Mutating a minibinder against a Brachyspira rhamnan synthesis F family protein

We start with a 92-residue minibinder whose first helix lies along an aromatic-rich surface of its target, a rhamnan synthesis F family protein from Brachyspira. All structures and outcomes here are computed predictions, and real binding may differ.

Target: MKRLAIFAGYDKDNIIDDYVVYYIKELKKVADIVYVCNCNMLESELDKISSYCIHIINGRHGEYDFGSYKRGFIYVRNNKIIFDYDYLLLCNDSNFGPFIPFENMF

Starting design: SEIKRRAKKLSELLTYIAEFYLESGIDPEIYLIISNKNQVLKITFFRKNGKIRFILEQLKGDEKGNVKVLKREEVDKDSLFDALEEVFEELQ

The predicted pose of the binder on its target:
Amino acid sequence: MKRLAIFAGYDKDNIIDDYVVYYIKELKKVADIVYVCNCNMLESELDKISSYCIHIINGRHGEYDFGSYKRGFIYVRNNKIIFDYDYLLLCNDSNFGPFIPFENMF
Amino acid sequence: SEIKRRAKKLSELLTYIAEFYLESGIDPEIYLIISNKNQVLKITFFRKNGKIRFILEQLKGDEKGNVKVLKREEVDKDSLFDALEEVFEELQ
């Protein structure tokens, strides 16, 4: 069973907070990750997570987290990546770390 | 309202994703959306008589990592928006 996560990121100061790095490290244990942010994230901040992600889409699009999910999905659809996966996860950094162990959700 | 707008955008996105998967001949998938509280909205979909059906489960974790299903409901595409609006009202 292969899982793909589309992670919607946002930070008003264009940084990736430590709790987000932790979340992505834990998420990588159960899924491949496409990180999509709705801001102009600093490249040095993206370096904190780039080794855990299969793709990163950076740049403000102005459409909230659903706009990020859509852009991530269009990317994996157009590059025919989505066919490699059985599960799609839609995650964001706004309100959560993982409150439920990921393995208990599947 | 903001809840109505969020429910509409999510219903459109889920419908788009589900239709793509099912038209591609891929088996029904589980989608997980991390909610605003210690709850998760788990969404699965499948085809029944050529139409897409969604199962919505509101999950809550305890401090030990155990999972409880607070609510489970099966809806069709036409009812998805209303169901999601209710979910978001309960999560606010």

Along that binder helix, Lys9 and Leu10 meet target Phe66, while Tyr16, Ile17, Phe20 and Tyr21 gather around target Phe73. Elsewhere, the binder's strands reach target Asn104 and Met105. Every mutation is in the binder, and each design is compared with the working design, the best so far.

1. Leu32→Ile/Ile33→Leu leaves predicted affinity about the same. In the first strand, Ile32 settles against target Leu90, while Leu33 forms a backbone hydrogen bond with it and meets target Cys91. Binder Arg5 loses target Tyr64, perhaps offsetting these gains. We keep the starting design.

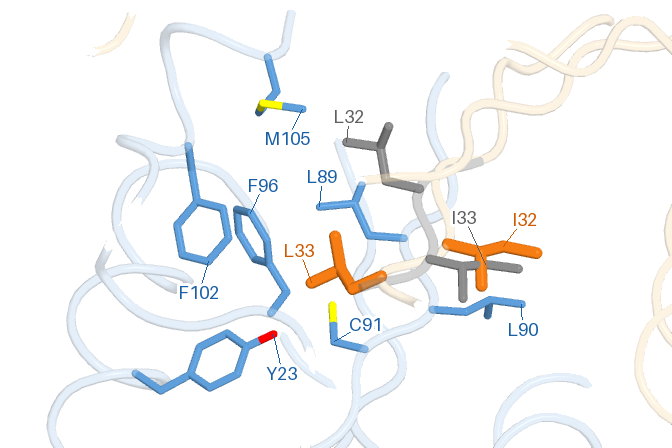
Leu32→Ile/Ile33→Leu near target Leu90 and Cys91, with old side chains gray, new ones orange and target residues blue. Each close-up shows one of several predicted models, with close polar atoms joined by dashes; the text goes by what most predictions agree on, which may be fewer bonds.

2. Arg6→Gln/Phe20→Trp scores level with the working design and is set aside. On the helix, tryptophan covers the same target residues as phenylalanine (Phe73, Arg77, Ile82 and Phe83), so the larger ring finds no new partner. Position 6 still only grazes target Phe66.

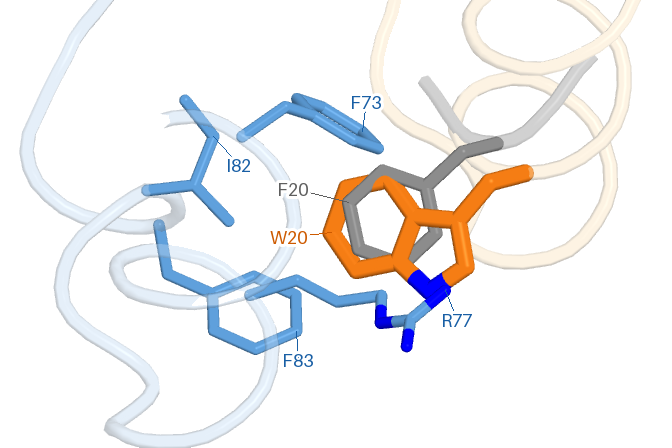
Phe20→Trp beside target Phe73, Arg77, Ile82 and Phe83.

3. Arg6→His/Leu13→Met is predicted to destabilize the complex. In mid-helix, Met13 trades target Lys70 for Phe66 and Leu90, while His6 has no steady partner. Binder Arg5 and Leu10 lose target Tyr64 and Phe66, respectively, suggesting that the start of the helix sits less well.

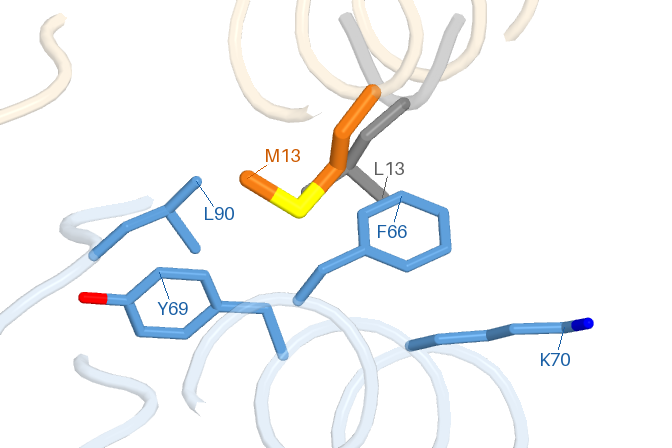
Leu13→Met among target Phe66, Tyr69, Lys70 and Leu90.

4. With Ile17→Trp/Ser35→Asp, the modelled interaction gets stronger. Trp17 keeps target Phe73 and Leu88 and extends to Tyr69 and Leu90, plausibly filling hydrophobic space beside the helix. Asp35, in a loop, only brushes target Ser94, though either mutation could be responsible. Both enter the working design.

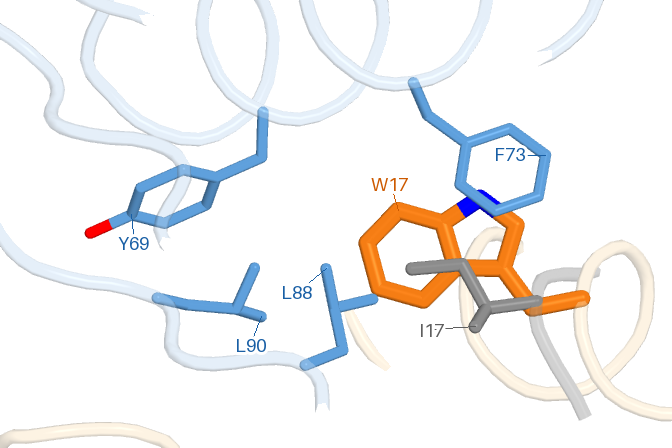
Ile17→Trp with target Tyr69, Phe73, Leu88 and Leu90.

5. Leu13→Val/Tyr16→Phe scores far below the working design. Leu13 had rested against target Phe66 and Lys70, and Tyr16 against target Phe73. The mutations shorten one helix side chain and strip a hydroxyl from the other, but the binder can no longer be placed reliably, so there are no new contacts to interpret.

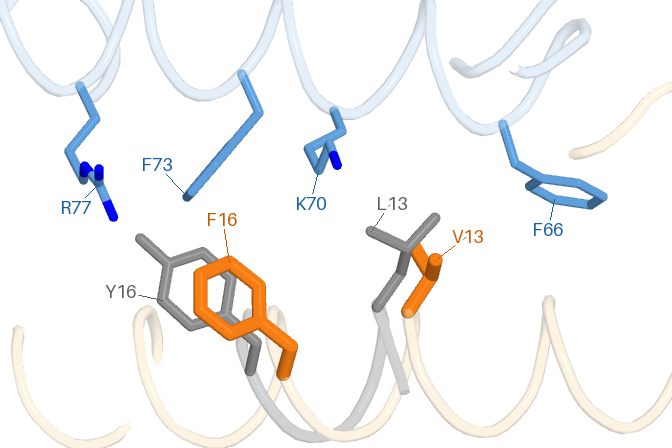
Leu13→Val/Tyr16→Phe with target Phe66, Lys70, Phe73 and Arg77.

6. Trp17→Met/Asn38→Gly is predicted to stabilize the complex. Met17 keeps only target Phe73 and Leu88, and loop residue 38 largely withdraws from target Phe99 and Ile100. Meanwhile, binder Tyr16 gains target Ile74, and binder Val67 gains target Met105. A flexible side chain and a freer loop may let the binder settle more closely. We carry both forward.

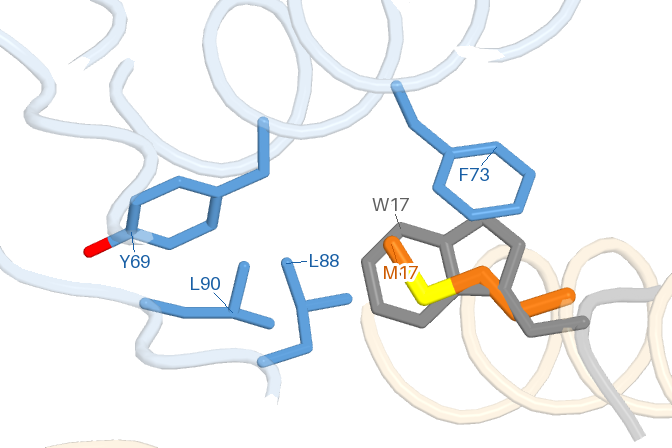
Trp17→Met with target Tyr69, Phe73, Leu88 and Leu90.

7. For Ser24→Phe/Tyr31→Ile, predicted affinity is lower. Phe24 on the helix gains target Phe83. On the strand, Ile31 keeps the backbone hydrogen bonds but gives up target Tyr87 and Met105, and binder Val40 and Val67 also lose that methionine. The broad tyrosine ring may help organize this patch.

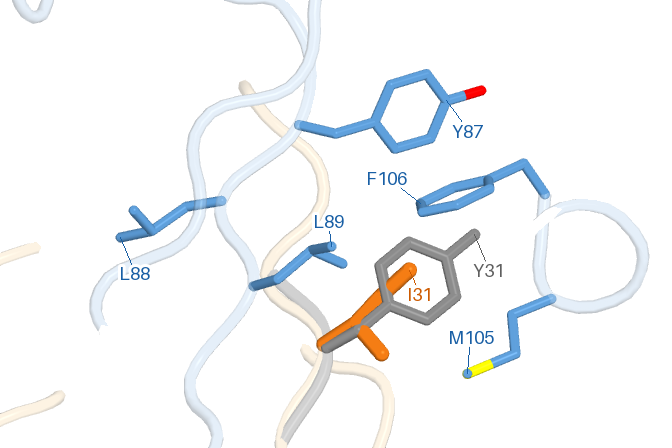
Tyr31→Ile near target Tyr87, Leu89, Met105 and Phe106.

8. Leu13→Met/Ile34→His weakens the modelled interaction. Met13 exchanges target Lys70 for Phe66, and binder Tyr16 loses target Ile74. Loop position 34 still just skims target Asn95. New contacts, including a salt bridge from binder Arg6 to target Asp65, apparently do not compensate. Alongside design 3, this hints that branched leucine fits position 13 better.

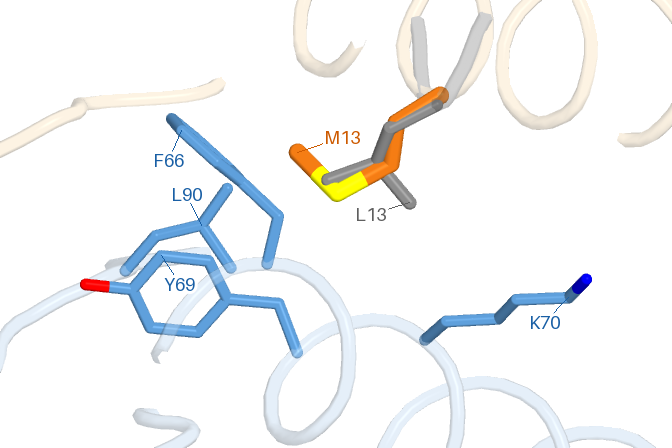
Leu13→Met beside target Phe66, Tyr69 and Lys70.

9. Arg6→Asn/Glu29→Arg is predicted to destabilize the complex greatly. Asn6 still meets target Phe66, and strand residue 29 keeps its backbone bonds to target Asp86 and Leu88. However, binder Arg5 loses target Tyr64, and binder Leu32 loses target Tyr69. The charge reversal may matter, as may asparagine's poor fit in helices.

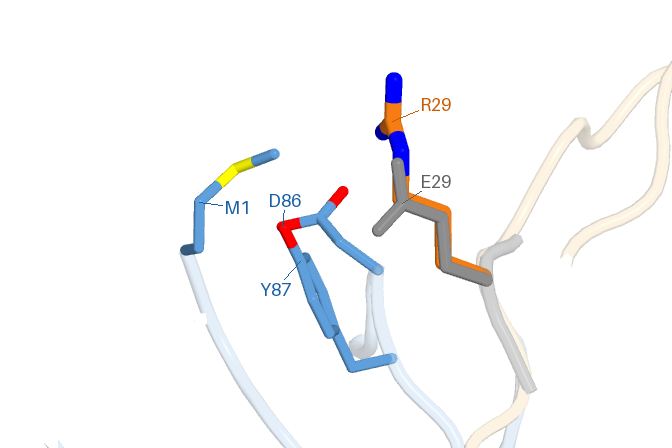
Glu29→Arg near target Met1, Asp86 and Tyr87.

10. Glu29→Arg/Glu63→Val scores below the working design. Arg29 preserves the strand pairing and still lies against target Tyr87. Val63, in a loop, scarcely reaches target Ile100, and binder Val67 loses target Asn104. Both mutations remove negative charge, a possible cause that the contacts cannot confirm.

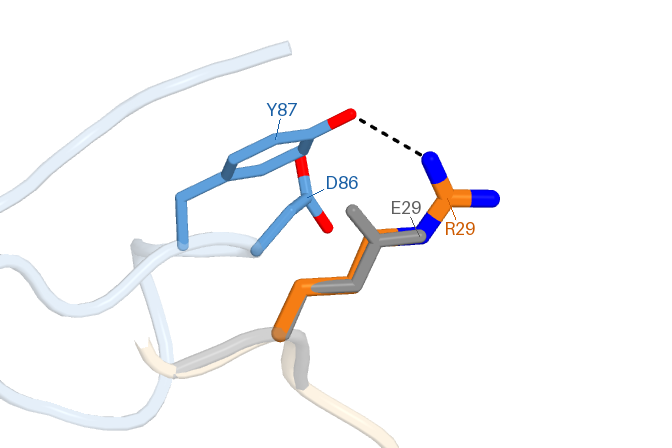
Glu29→Arg beside target Asp86 and Tyr87.

11. With Leu32→Phe/Glu63→Lys, the modelled interaction is essentially unchanged. Phenylalanine occupies leucine's place against target Phe66, Tyr69 and Leu90, so this hydrophobic site seems to have room for a ring. Lys63 only grazes target Phe99, and binder Tyr31 loses target Leu89. Neither mutation is kept.

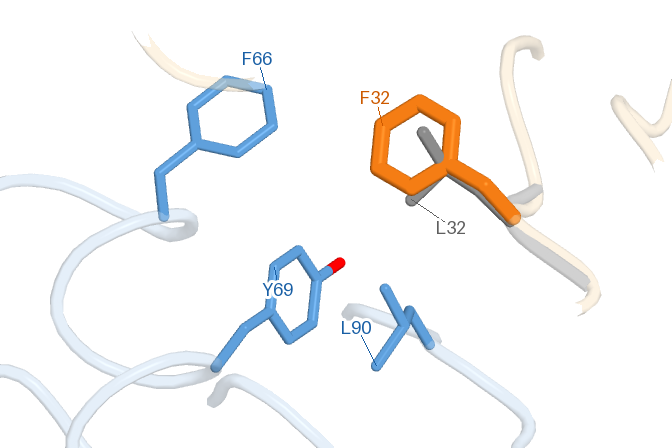
Leu32→Phe among target Phe66, Tyr69 and Leu90.

12. Ile30→Val/Asp35→Ala lowers predicted affinity. Val30 on the strand still touches target Leu88 and Leu90, and Ala35 makes fuller contact with target Asn95, so the contacts do not explain the drop. Less hydrophobic bulk or the loss of the loop's charge could contribute.

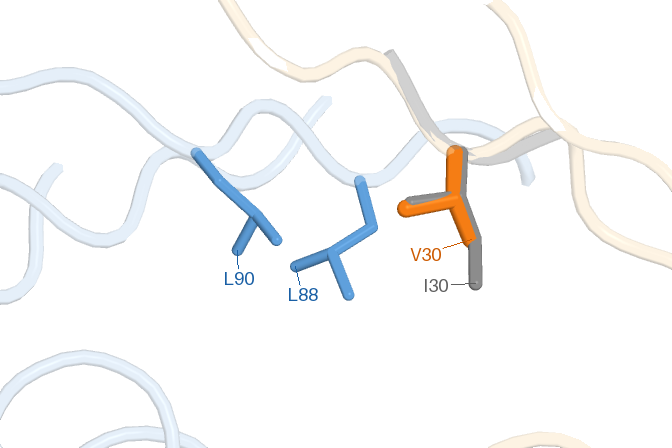
Ile30→Val against target Leu88 and Leu90.

13. The modelled interaction for Tyr21→Ile/Ile33→Asn gets much weaker. On the helix, Ile21 keeps target Phe73 but loses Ile82. Asn33 gains hydrogen bonds to target Tyr23 and Asn95 while giving up Cys91 and Phe102. Burying an amide in hydrophobic surroundings may cost more than those bonds return.

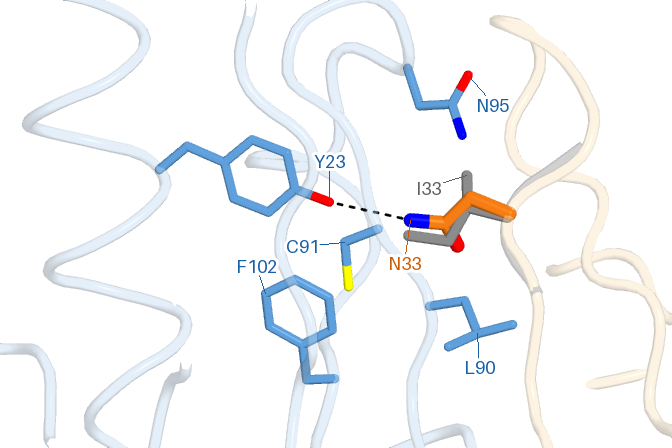
Ile33→Asn near target Tyr23, Cys91, Asn95 and Phe102.

14. Leu10→Arg/Glu29→Met gives much lower predicted affinity. Both positions retain their partners, but the helix loosens: binder Arg5, Lys9 and Tyr16 lose target Tyr64, Phe66 and Ile74, respectively. A charge at position 10 may suit the aromatic surface poorly, though removing Glu29 could also be costly.

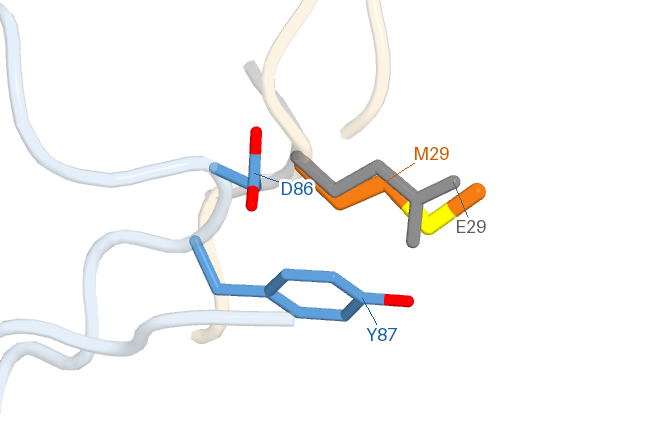
Glu29→Met beside target Asp86 and Tyr87.

15. Ile26→Ser/Ile33→Val is predicted to destabilize the complex. Loop residue 26 still meets target Phe83, now with a small polar side chain. Val33 keeps the backbone bond and target Cys91 but no longer reaches Asn95 or Phe102. Both mutations shed hydrophobic surface, a plausible reason.

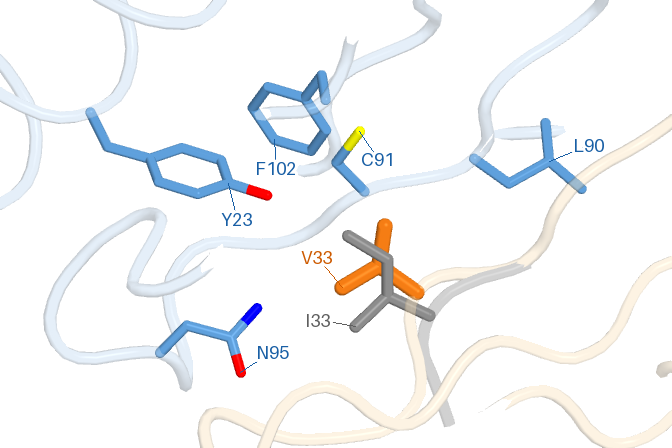
Ile33→Val near target Leu90, Cys91, Asn95 and Phe102.

16. Phe20→Met/Glu63→Asp scores about even with the working design, which stays. Met20 holds target Phe73 and Arg77 but releases Ile82 and Phe83, and binder Tyr16 loses its hydrogen bond to that arginine. Binder Ser24 now meets target Phe83, perhaps compensating. Position 63 remains without a steady partner.

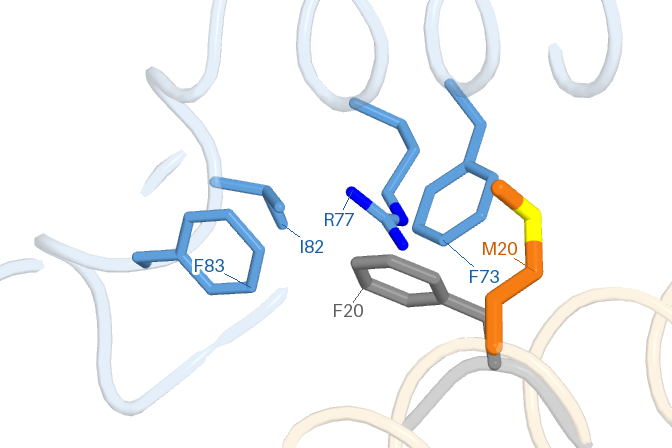
Phe20→Met beside target Phe73, Arg77, Ile82 and Phe83.

17. Arg5→His/Leu32→Tyr makes no clear difference to predicted affinity and is not adopted. Tyr32 keeps target Phe66, Tyr69 and Leu90, while binder Tyr31 loses target Leu89, as in design 11. His5 hardly reaches target Tyr64, suggesting that this helix contact is dispensable by itself.

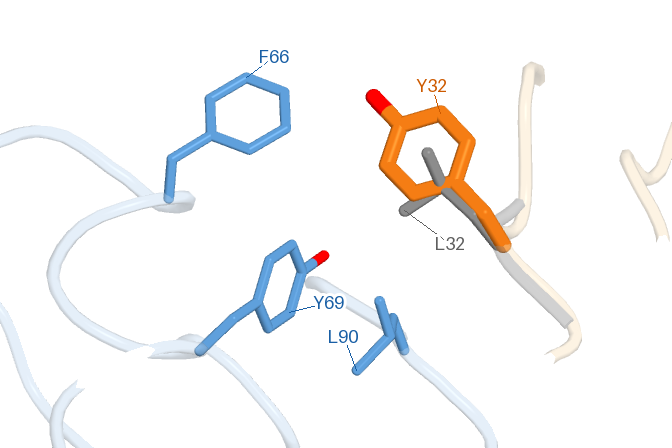
Leu32→Tyr among target Phe66, Tyr69 and Leu90.

18. With Tyr31→Phe/Ile33→Leu, the modelled interaction gets weaker. The backbone pairing survives, but Phe31 loses target Met105 and Leu33 loses target Asn95. Although both mutations are conservative, the hydroxyl, the branching or both seem to matter for the strand's fit here.

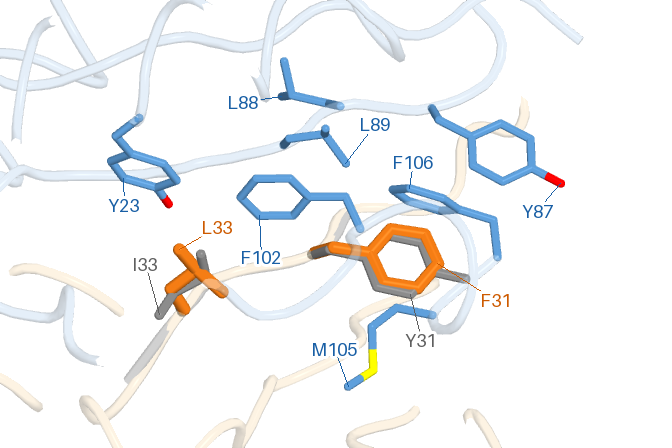
Tyr31→Phe/Ile33→Leu near target Tyr87, Leu89, Phe102 and Met105.

The best overall is design 6, which carries Ile17→Met/Ser35→Asp/Asn38→Gly and has far higher predicted affinity than the start.

Final design: SEIKRRAKKLSELLTYMAEFYLESGIDPEIYLIIDNKGQVLKITFFRKNGKIRFILEQLKGDEKGNVKVLKREEVDKDSLFDALEEVFEELQ

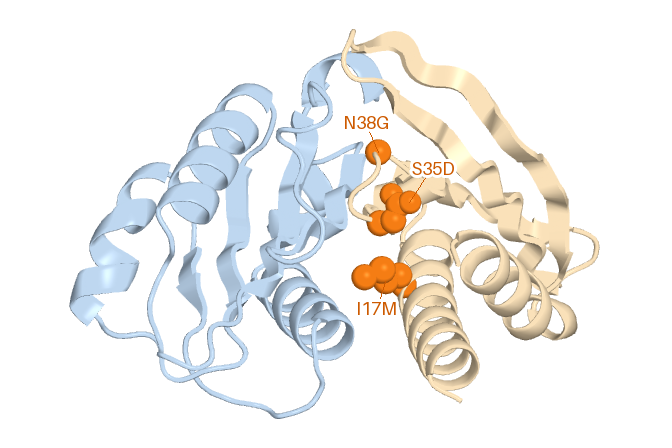
The final complex, with the target pale blue, the binder pale orange and side chains that differ from the start as orange spheres.

So what does this target want? The predictions favor a hydrophobic helix face over target Phe66, Tyr69 and Phe73, beside a strand whose backbone pairs with target Asp86, Leu88 and Leu90. On the binder's helix, that means leucines at 10 and 13, tyrosines at 16 and 21, and methionine at 17, accompanied by Asp35 and Gly38 in the loop. On its strand, they favor Glu29, Ile30, Tyr31 and Ile33. Binder positions 20 and 32 appear to accept several bulky, largely nonpolar side chains.

The predictions argue against replacing binder Glu29, putting a charge at 10, reshaping Leu13 or Tyr31, and making 33 smaller or polar. Since the mutations all come in pairs, each preference is an inference. The broader lesson is that backbone pairing can stay intact while predicted affinity falls, so the side chains around it need to fit as well.